Scientist: The target is an ArsR family transcriptional regulator from Thermoproteaceae, possibly just one domain of it: MIEKILGSPLRIRIILALWEMGEINATELAKRLETNYSQLISHIKLLASYGLVEERRIGRIRLVKLRNSELVKMLVNALKQADESIKRGKADVTYE

The starting binder is an 85-residue minibinder: MSEEEVARRLAEFVAEEEGDEEKAEEVYRKLRRIFRELPDLSLSTKFGLGAAFLLMEHPESFGRHLDRILELAREVEAEEEEEAQ

Folding the sequences together gives this model.
Amino acid sequence: MIEKILGSPLRIRIILALWEMGEINATELAKRLETNYSQLISHIKLLASYGLVEERRIGRIRLVKLRNSELVKMLVNALKQADESIKRGKADVTYE
Amino acid sequence: MSEEEVARRLAEFVAEEEGDEEKAEEVYRKLRRIFRELPDLSLSTKFGLGAAFLLMEHPESFGRHLDRILELAREVEAEEEEEAQ
Repeated sequence: MIEKILGSPLRIRIILALWEMGEINATELAKRLETNYSQLISHIKLLASYGLVEERRIGRIRLVKLRNSELVKMLVNALKQADESIKRGKADVTYE
Repeated sequence: MSEEEVARRLAEFVAEEEGDEEKAEEVYRKLRRIFRELPDLSLSTKFGLGAAFLLMEHPESFGRHLDRILELAREVEAEEEEEAQ
């Protein structure tokens, strides 16, 4: 939805998925988003460099989550509200 | 502040970083189109969406200007609240 309007759908889907699921194994996140691990890590590294994502390792497991910051909240809130607006418009027209 | 001004201010971050006024004009037009497609969003939400657009399509411009983007977001929100009264 909103990811089609803004471009770079994987990066948007990463942000929204982490918001919904919280901290998650990077391998599992790649599987859920149907993308390869290397591509996911490239986006994770970029997002981490801007302070949007945190990474930590437990042995061989890489865990990722959204940083709890004003910037992240602003971005997520805008993305979610836009996506809800698109869905509400479609749902209202289709059913009613 | 108007949604035209929001789009212009966000596009200016691209001009400053890339030094390409033509590219900045493209960003401005895309943001204006995005905002028109979602007319029921508040101005502050449209600002946040424009910031997300920069993160997706112009990540270096977004990253270089993070603090300024946040400060502008607060300015937009404050002005929006003032106008709502």

Where do they meet?

Colleague: On a largely helical, hydrophobic surface of the target, including I2, L6, I12, Y50 and the stretch from L71 to I86, with charged R11 and E70 alongside. The binder uses helices 2, 3 and 4 and a loop. All structures and outcomes here are model predictions, plausible but unverified. Each step changes the template, meaning the best binder so far.

Scientist: How does G48→I, in helix 3, fare against the starting template?

Colleague: It is predicted to fare worse. Glycine only grazes target M74, L75 and A78, and isoleucine packs against all three. But binder F47 loses target M74, and binder L49 shifts away from target I2 and L6, so the branched side chain may disturb how the helix sits.

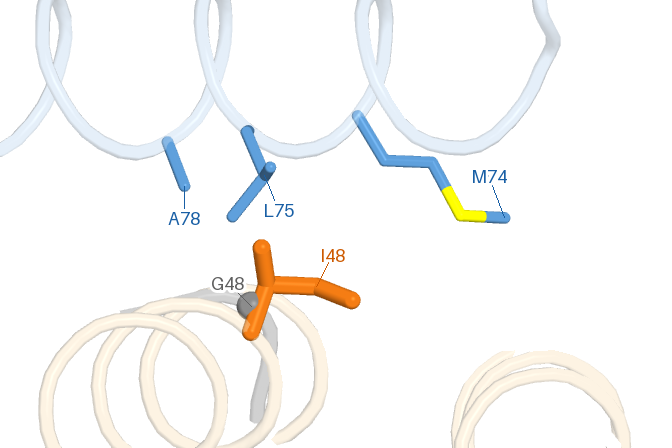
G48→I beside target M74, L75 and A78, with the old side chain gray, the new one orange and target residues blue. Throughout, dashed lines are the polar contacts of just the one model drawn; only those that persist from model to model count as bonds in the text.

Scientist: What's the binding verdict on L66→F, in helix 4?

Colleague: Very unfavorable, with much weaker binding predicted. Leucine rests on target Y50, whereas phenylalanine meets target L71 instead, and binder L55 also loses that tyrosine. The rigid ring probably fits this spot poorly.

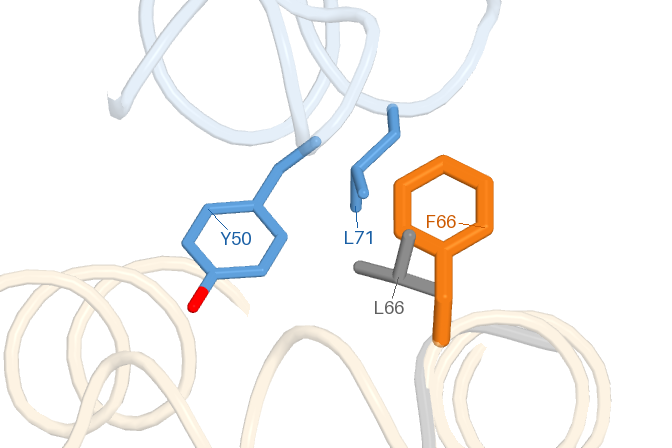
L66→F with target Y50 and L71.

Scientist: Is E37→M/L38→F better, worse or the same?

Colleague: Better, by prediction, and it becomes the template. At the end of helix 2, glutamate hardly reaches target I5, while methionine packs against target I5, D92 and Y95 and makes a backbone-to-backbone hydrogen bond with D92. In the loop, leucine touches target I86, while phenylalanine also covers I2, A82, S85 and A91. The added hydrophobic burial plausibly outweighs binder D40's lost salt bridge to target R88, though this step can't divide the credit.

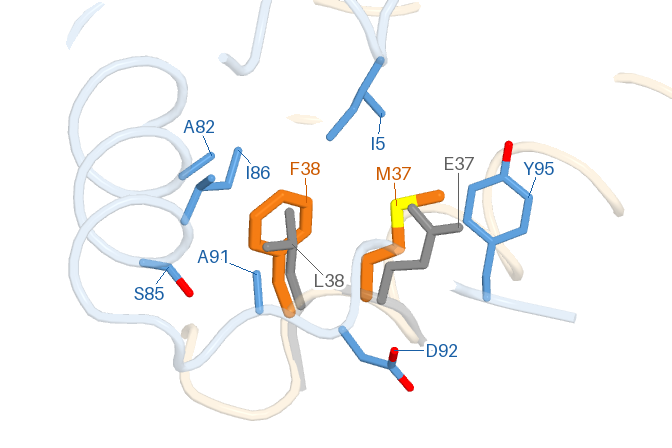
E37→M/L38→F with target I5, A82, S85, I86, A91, D92 and Y95.

Scientist: Would swapping the template for M37→A/R74→E improve binding?

Colleague: No, a setback is predicted. Alanine keeps the backbone bond to target D92 but gives up methionine's packing. In helix 4, glutamate ends the salt bridge to target E70 and puts like charges near each other. Either loss could be responsible.

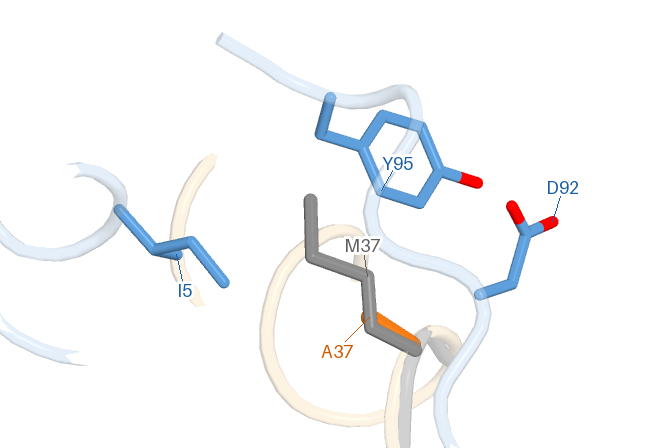
The M37→A change with target I5, D92 and Y95.

Scientist: What outcome is expected for R74→Y alone?

Colleague: Likely impaired relative to the template. Tyrosine only brushes target E70 and has no positive charge to pair with it. Binder L55 and F62 also lose target Y50. With no other change involved, this suggests that the arginine's salt bridge matters.

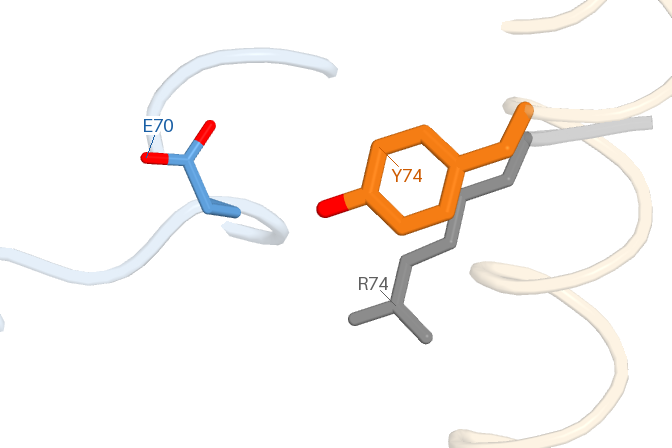
R74→Y with target E70.

Scientist: How does F38→I/G48→Y/E57→H fare?

Colleague: Far worse, in the prediction. Isoleucine keeps only target A82 and I86 from the ring's broad patch, and binder M37 loses target D92 and Y95. In helix 3, tyrosine packs on target M74, and histidine gains a hydrogen bond to the backbone of target L6. The shrunken loop contact and the bulk at 48 are both suspects.

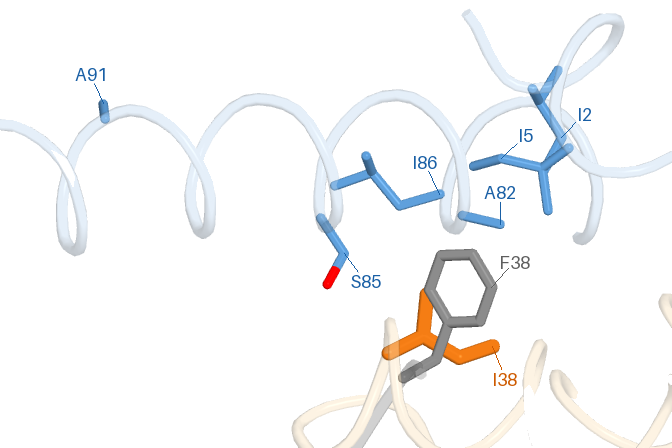
The F38→I change with target I2, I5, A82, S85, I86 and A91.

Scientist: What's the verdict on L66→Q?

Colleague: Favorable, with stronger binding predicted, so it carries forward. Like leucine, glutamine packs against target Y50, but it also touches target L71 and hydrogen-bonds to the Y50 backbone. A flexible chain with a polar tip seems to suit this position, offering a bond that neither leucine nor phenylalanine can make with its side chain.

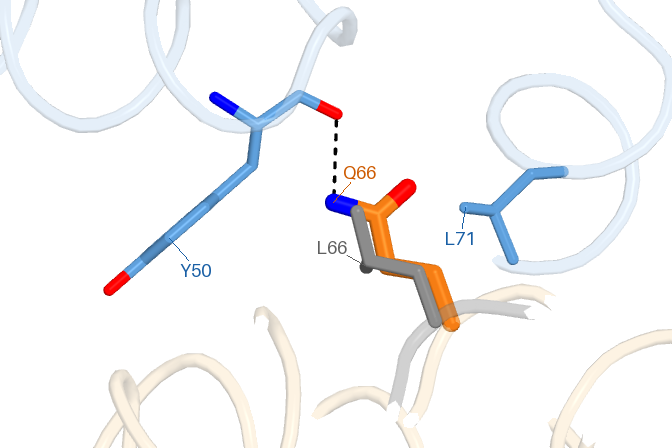
L66→Q with target Y50 and L71.

Scientist: Is E57→N/H65→N/A73→G better, worse or the same?

Colleague: About the same, as modelled, so the template stays. Asparagine at 57 turns a glancing contact into a hydrogen bond with the backbone of target L6. In helix 4, position 65 has no lasting target contact either way, and 73 still just skims target M74. An exposed hydrogen bond may gain little because water offers the same.

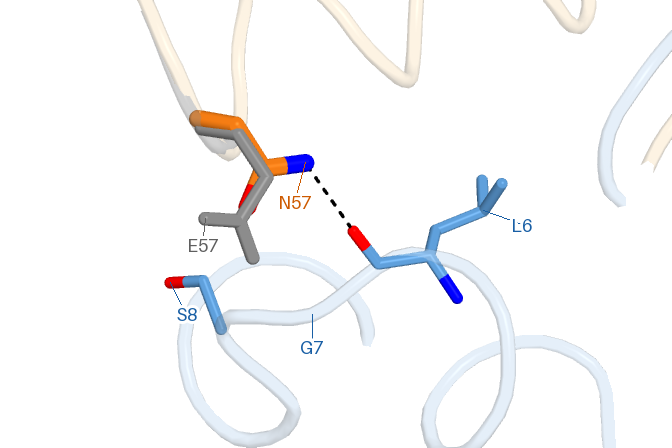
The E57→N change with target L6, G7 and S8.

Scientist: Would I34→V/E60→D be an improvement?

Colleague: No, it's predicted to be a lateral move. In helix 2, valine touches target L6 as isoleucine does. In helix 4, aspartate gains a hydrogen bond to target Y50, which glutamate scarcely reaches, but binder P59 loses its own bond and packing there. The gains and losses may cancel.

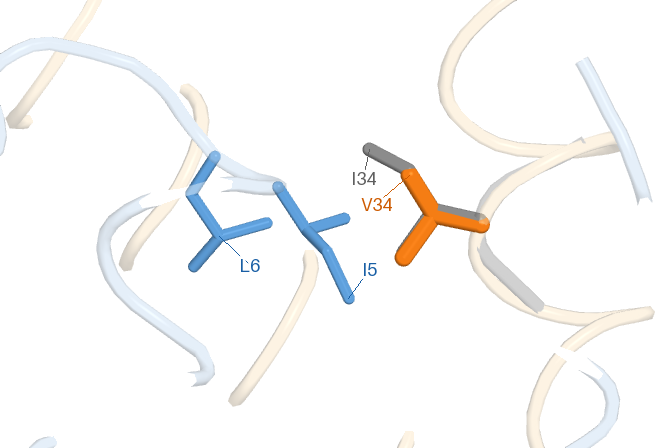
The I34→V change with target I5 and L6.

Scientist: What do you expect from A51→L/A52→G/P59→L?

Colleague: Binding is likely much impaired. In helix 3, leucine at 51 gains packing on target L71 and L75, while glycine at 52 loses alanine's contact with target L79. Leucine at 59, early in helix 4, packs on target R11, L46 and Y50 but drops the backbone bond to Y50. Binder L55 also loses target L47 and Y50. Crowding or a less stable helix could explain it, but no single change is isolated.

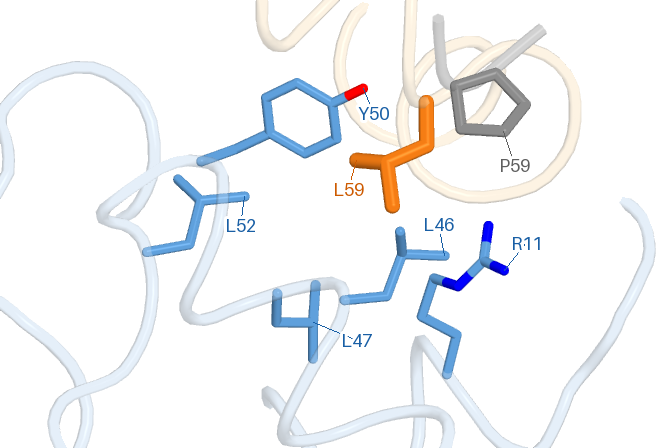
The P59→L change with target R11, L46, L47, Y50 and L52.

Scientist: How does I34→A/R74→A compare?

Colleague: It is predicted to fare worse. Alanine at 34 no longer reaches target L6, and alanine at 74 cannot pair with target E70. Both may cost something, and the second echoes the earlier replacements of that arginine.

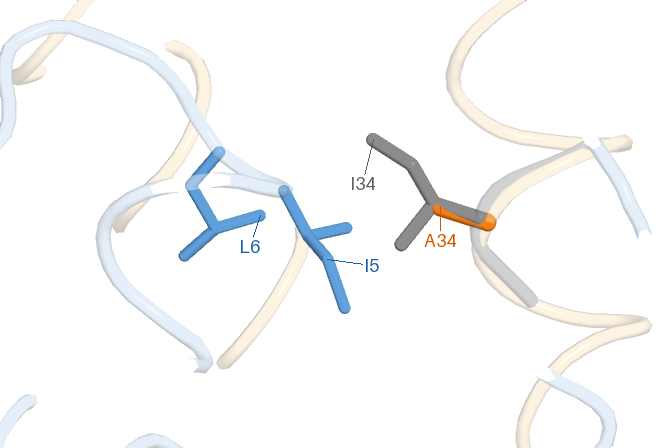
The I34→A change with target I5 and L6.

Scientist: And the verdict on G48→A/L49→V/F53→Y, all in helix 3?

Colleague: Favorable, with stronger binding expected, and this is the new template. Alanine packs against target M74, which glycine only grazes. Valine keeps target A78 and trades I2 and A82 for L6, while tyrosine rests on target L6 as phenylalanine does. Alanine also favors a helix more than glycine, which might help, but the three changes share the result.

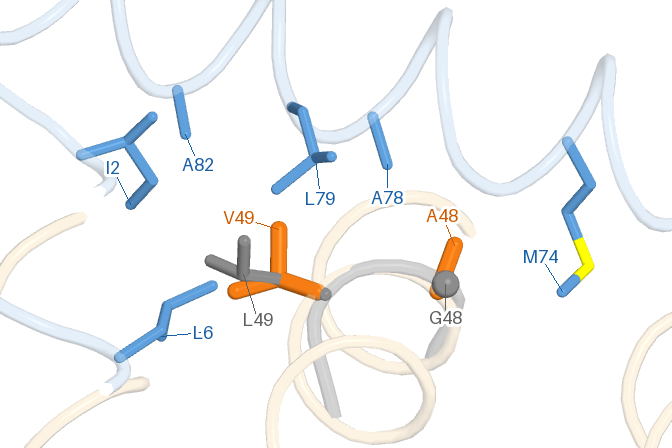
The G48→A and L49→V changes with target I2, L6, M74, A78, L79 and A82.

Scientist: Is M56→I/E57→K better, worse or the same?

Colleague: Much worse, by prediction. Methionine, late in helix 3, lies across target L6, G7, S8, R11 and I12. Isoleucine keeps the backbone bond to target R11 but loses L6 and G7, and binder V49 loses target L6 too. Lysine, like glutamate, hardly touches the target. I suspect the loss of methionine's reach, though lysine's charge could contribute.

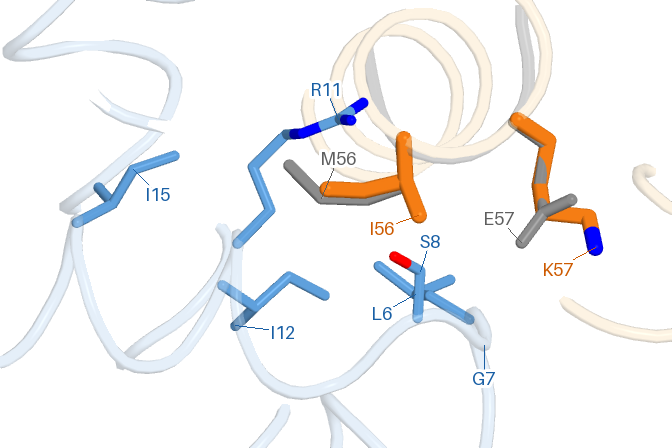
M56→I/E57→K with target L6, G7, S8, R11, I12 and I15.

Scientist: Would going back with M37→E improve things?

Colleague: No, the prediction is a setback. Glutamate makes no lasting contact, so the packing on target I5, D92 and Y95 goes, along with the backbone bond. Binder D40 regains its salt bridge to target R88, apparently without compensating. This shows methionine contributing in its own right, perhaps because it tolerates burial while glutamate is repelled by target D92.

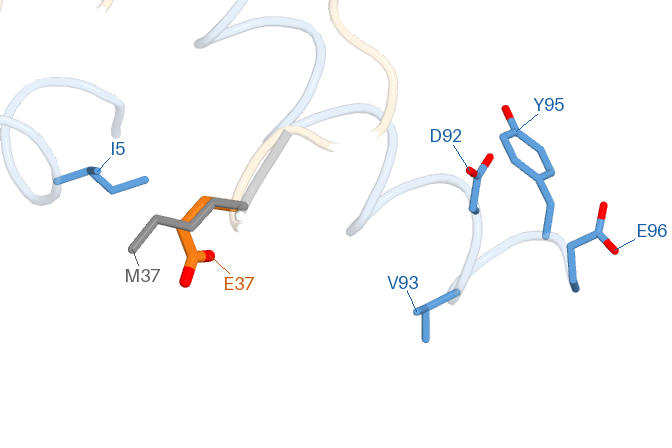
M37→E with target I5, D92, V93, Y95 and E96.

Scientist: What's the expected outcome of F62→V, in helix 4?

Colleague: Likely impaired. The ring spans target L52, L71 and L75, whereas valine only just reaches L71. That probably leaves a gap against these leucines, and binder M56 also slips off target L6 and G7.

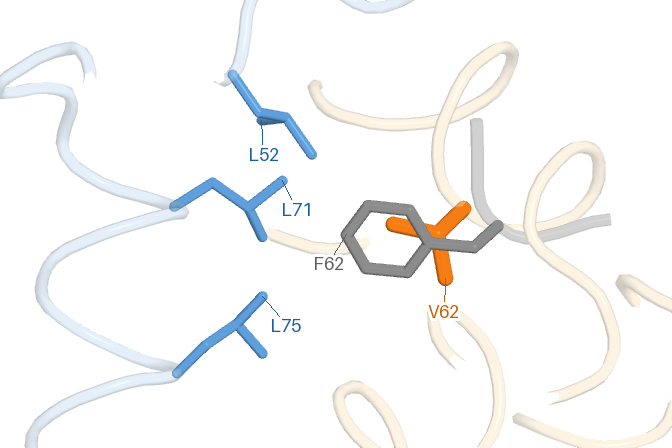
F62→V with target L52, L71 and L75.

Scientist: How does R36→L/A48→D fare?

Colleague: About equally, as computed, so it isn't kept. In helix 2, leucine lies against target Y95 as arginine does, and aspartate keeps alanine's contact with target M74. A charge beside that hydrophobic residue might seem costly, and the contacts don't explain why it is tolerated.

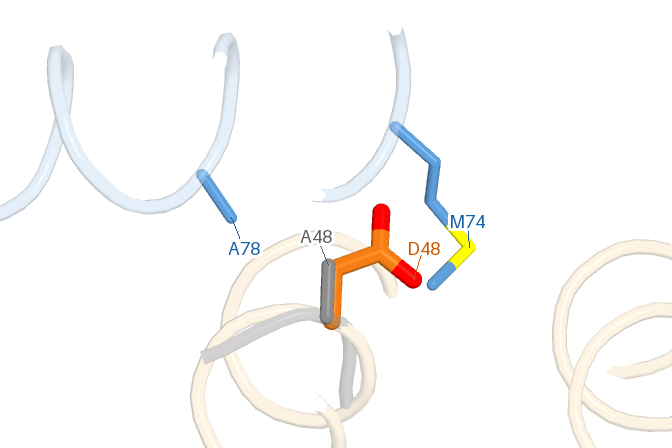
The A48→D change with target M74 and A78.

Scientist: What's the verdict on T45→V/V49→L?

Colleague: No real difference is predicted, and the template stands. In helix 3, valine is close to threonine in shape and packs on the same target A78 and Q81. Leucine at 49 keeps target A78 and exchanges L6 for I2, L79 and A82. Either aliphatic residue seems to serve there.

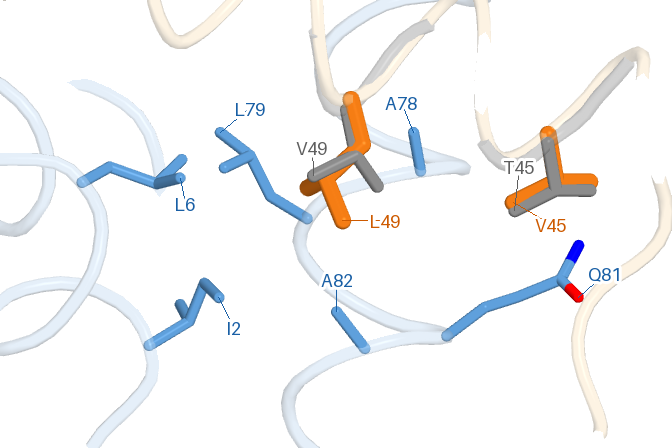
T45→V/V49→L with target I2, L6, A78, L79, Q81 and A82.

Scientist: Is V49→P/M56→F better, worse or the same?

Colleague: Far worse in the prediction, with no reliable bound arrangement, so the new contacts can't be read. In the template, valine packs on target L6 and A78, and methionine fits around target R11 and I12. Proline may break helix 3, and a rigid ring may not fit methionine's space.

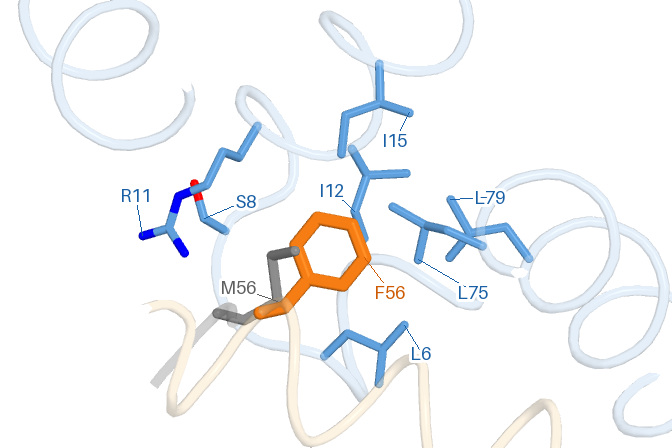
The M56→F change with target L6, S8, R11, I12, I15, L75 and L79.

Scientist: Which design comes out best overall?

Colleague: The one carrying E37→M/L38→F/G48→A/L49→V/F53→Y/L66→Q. It is predicted to bind far better than the start, with a confidently modelled interface: MSEEEVARRLAEFVAEEEGDEEKAEEVYRKLRRIFRMFPDLSLSTKFAVGAAYLLMEHPESFGRHQDRILELAREVEAEEEEEAQ

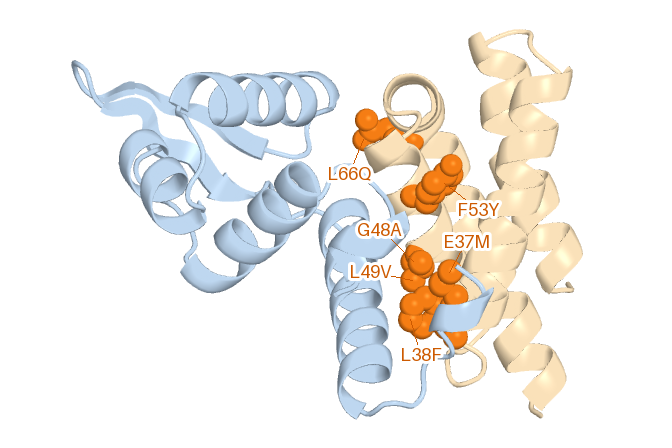
The final complex, with the target pale blue, the binder pale orange and side chains that differ from the start as orange spheres.

Scientist: So what does this target want from a binder?

Colleague: The predictions favor well-fitted hydrophobic packing with a few polar anchors. That means methionine at binder 37 against target I5 and Y95, and aromatic rings at 38, by target A82 and I86, and at 62, over target L52, L71 and L75. Along helix 3 they favor a small residue at 48, valine or leucine at 49, alanine at 52 and flexible methionine at 56, with the backbone of 55 and 56 bonding to target R11. The polar anchors are glutamine at 66, for the target Y50 backbone, and arginine at 74, for target E70.

They disfavor bulk at 48, phenylalanine at 66, glutamate at 37, shrinking 62 and losing the positive charge at 74. Shrinking 38, replacing 56, or putting proline at 49 or glycine at 52 also looks risky, though those appear only alongside other changes. An extra contact is not enough if it unseats its neighbors.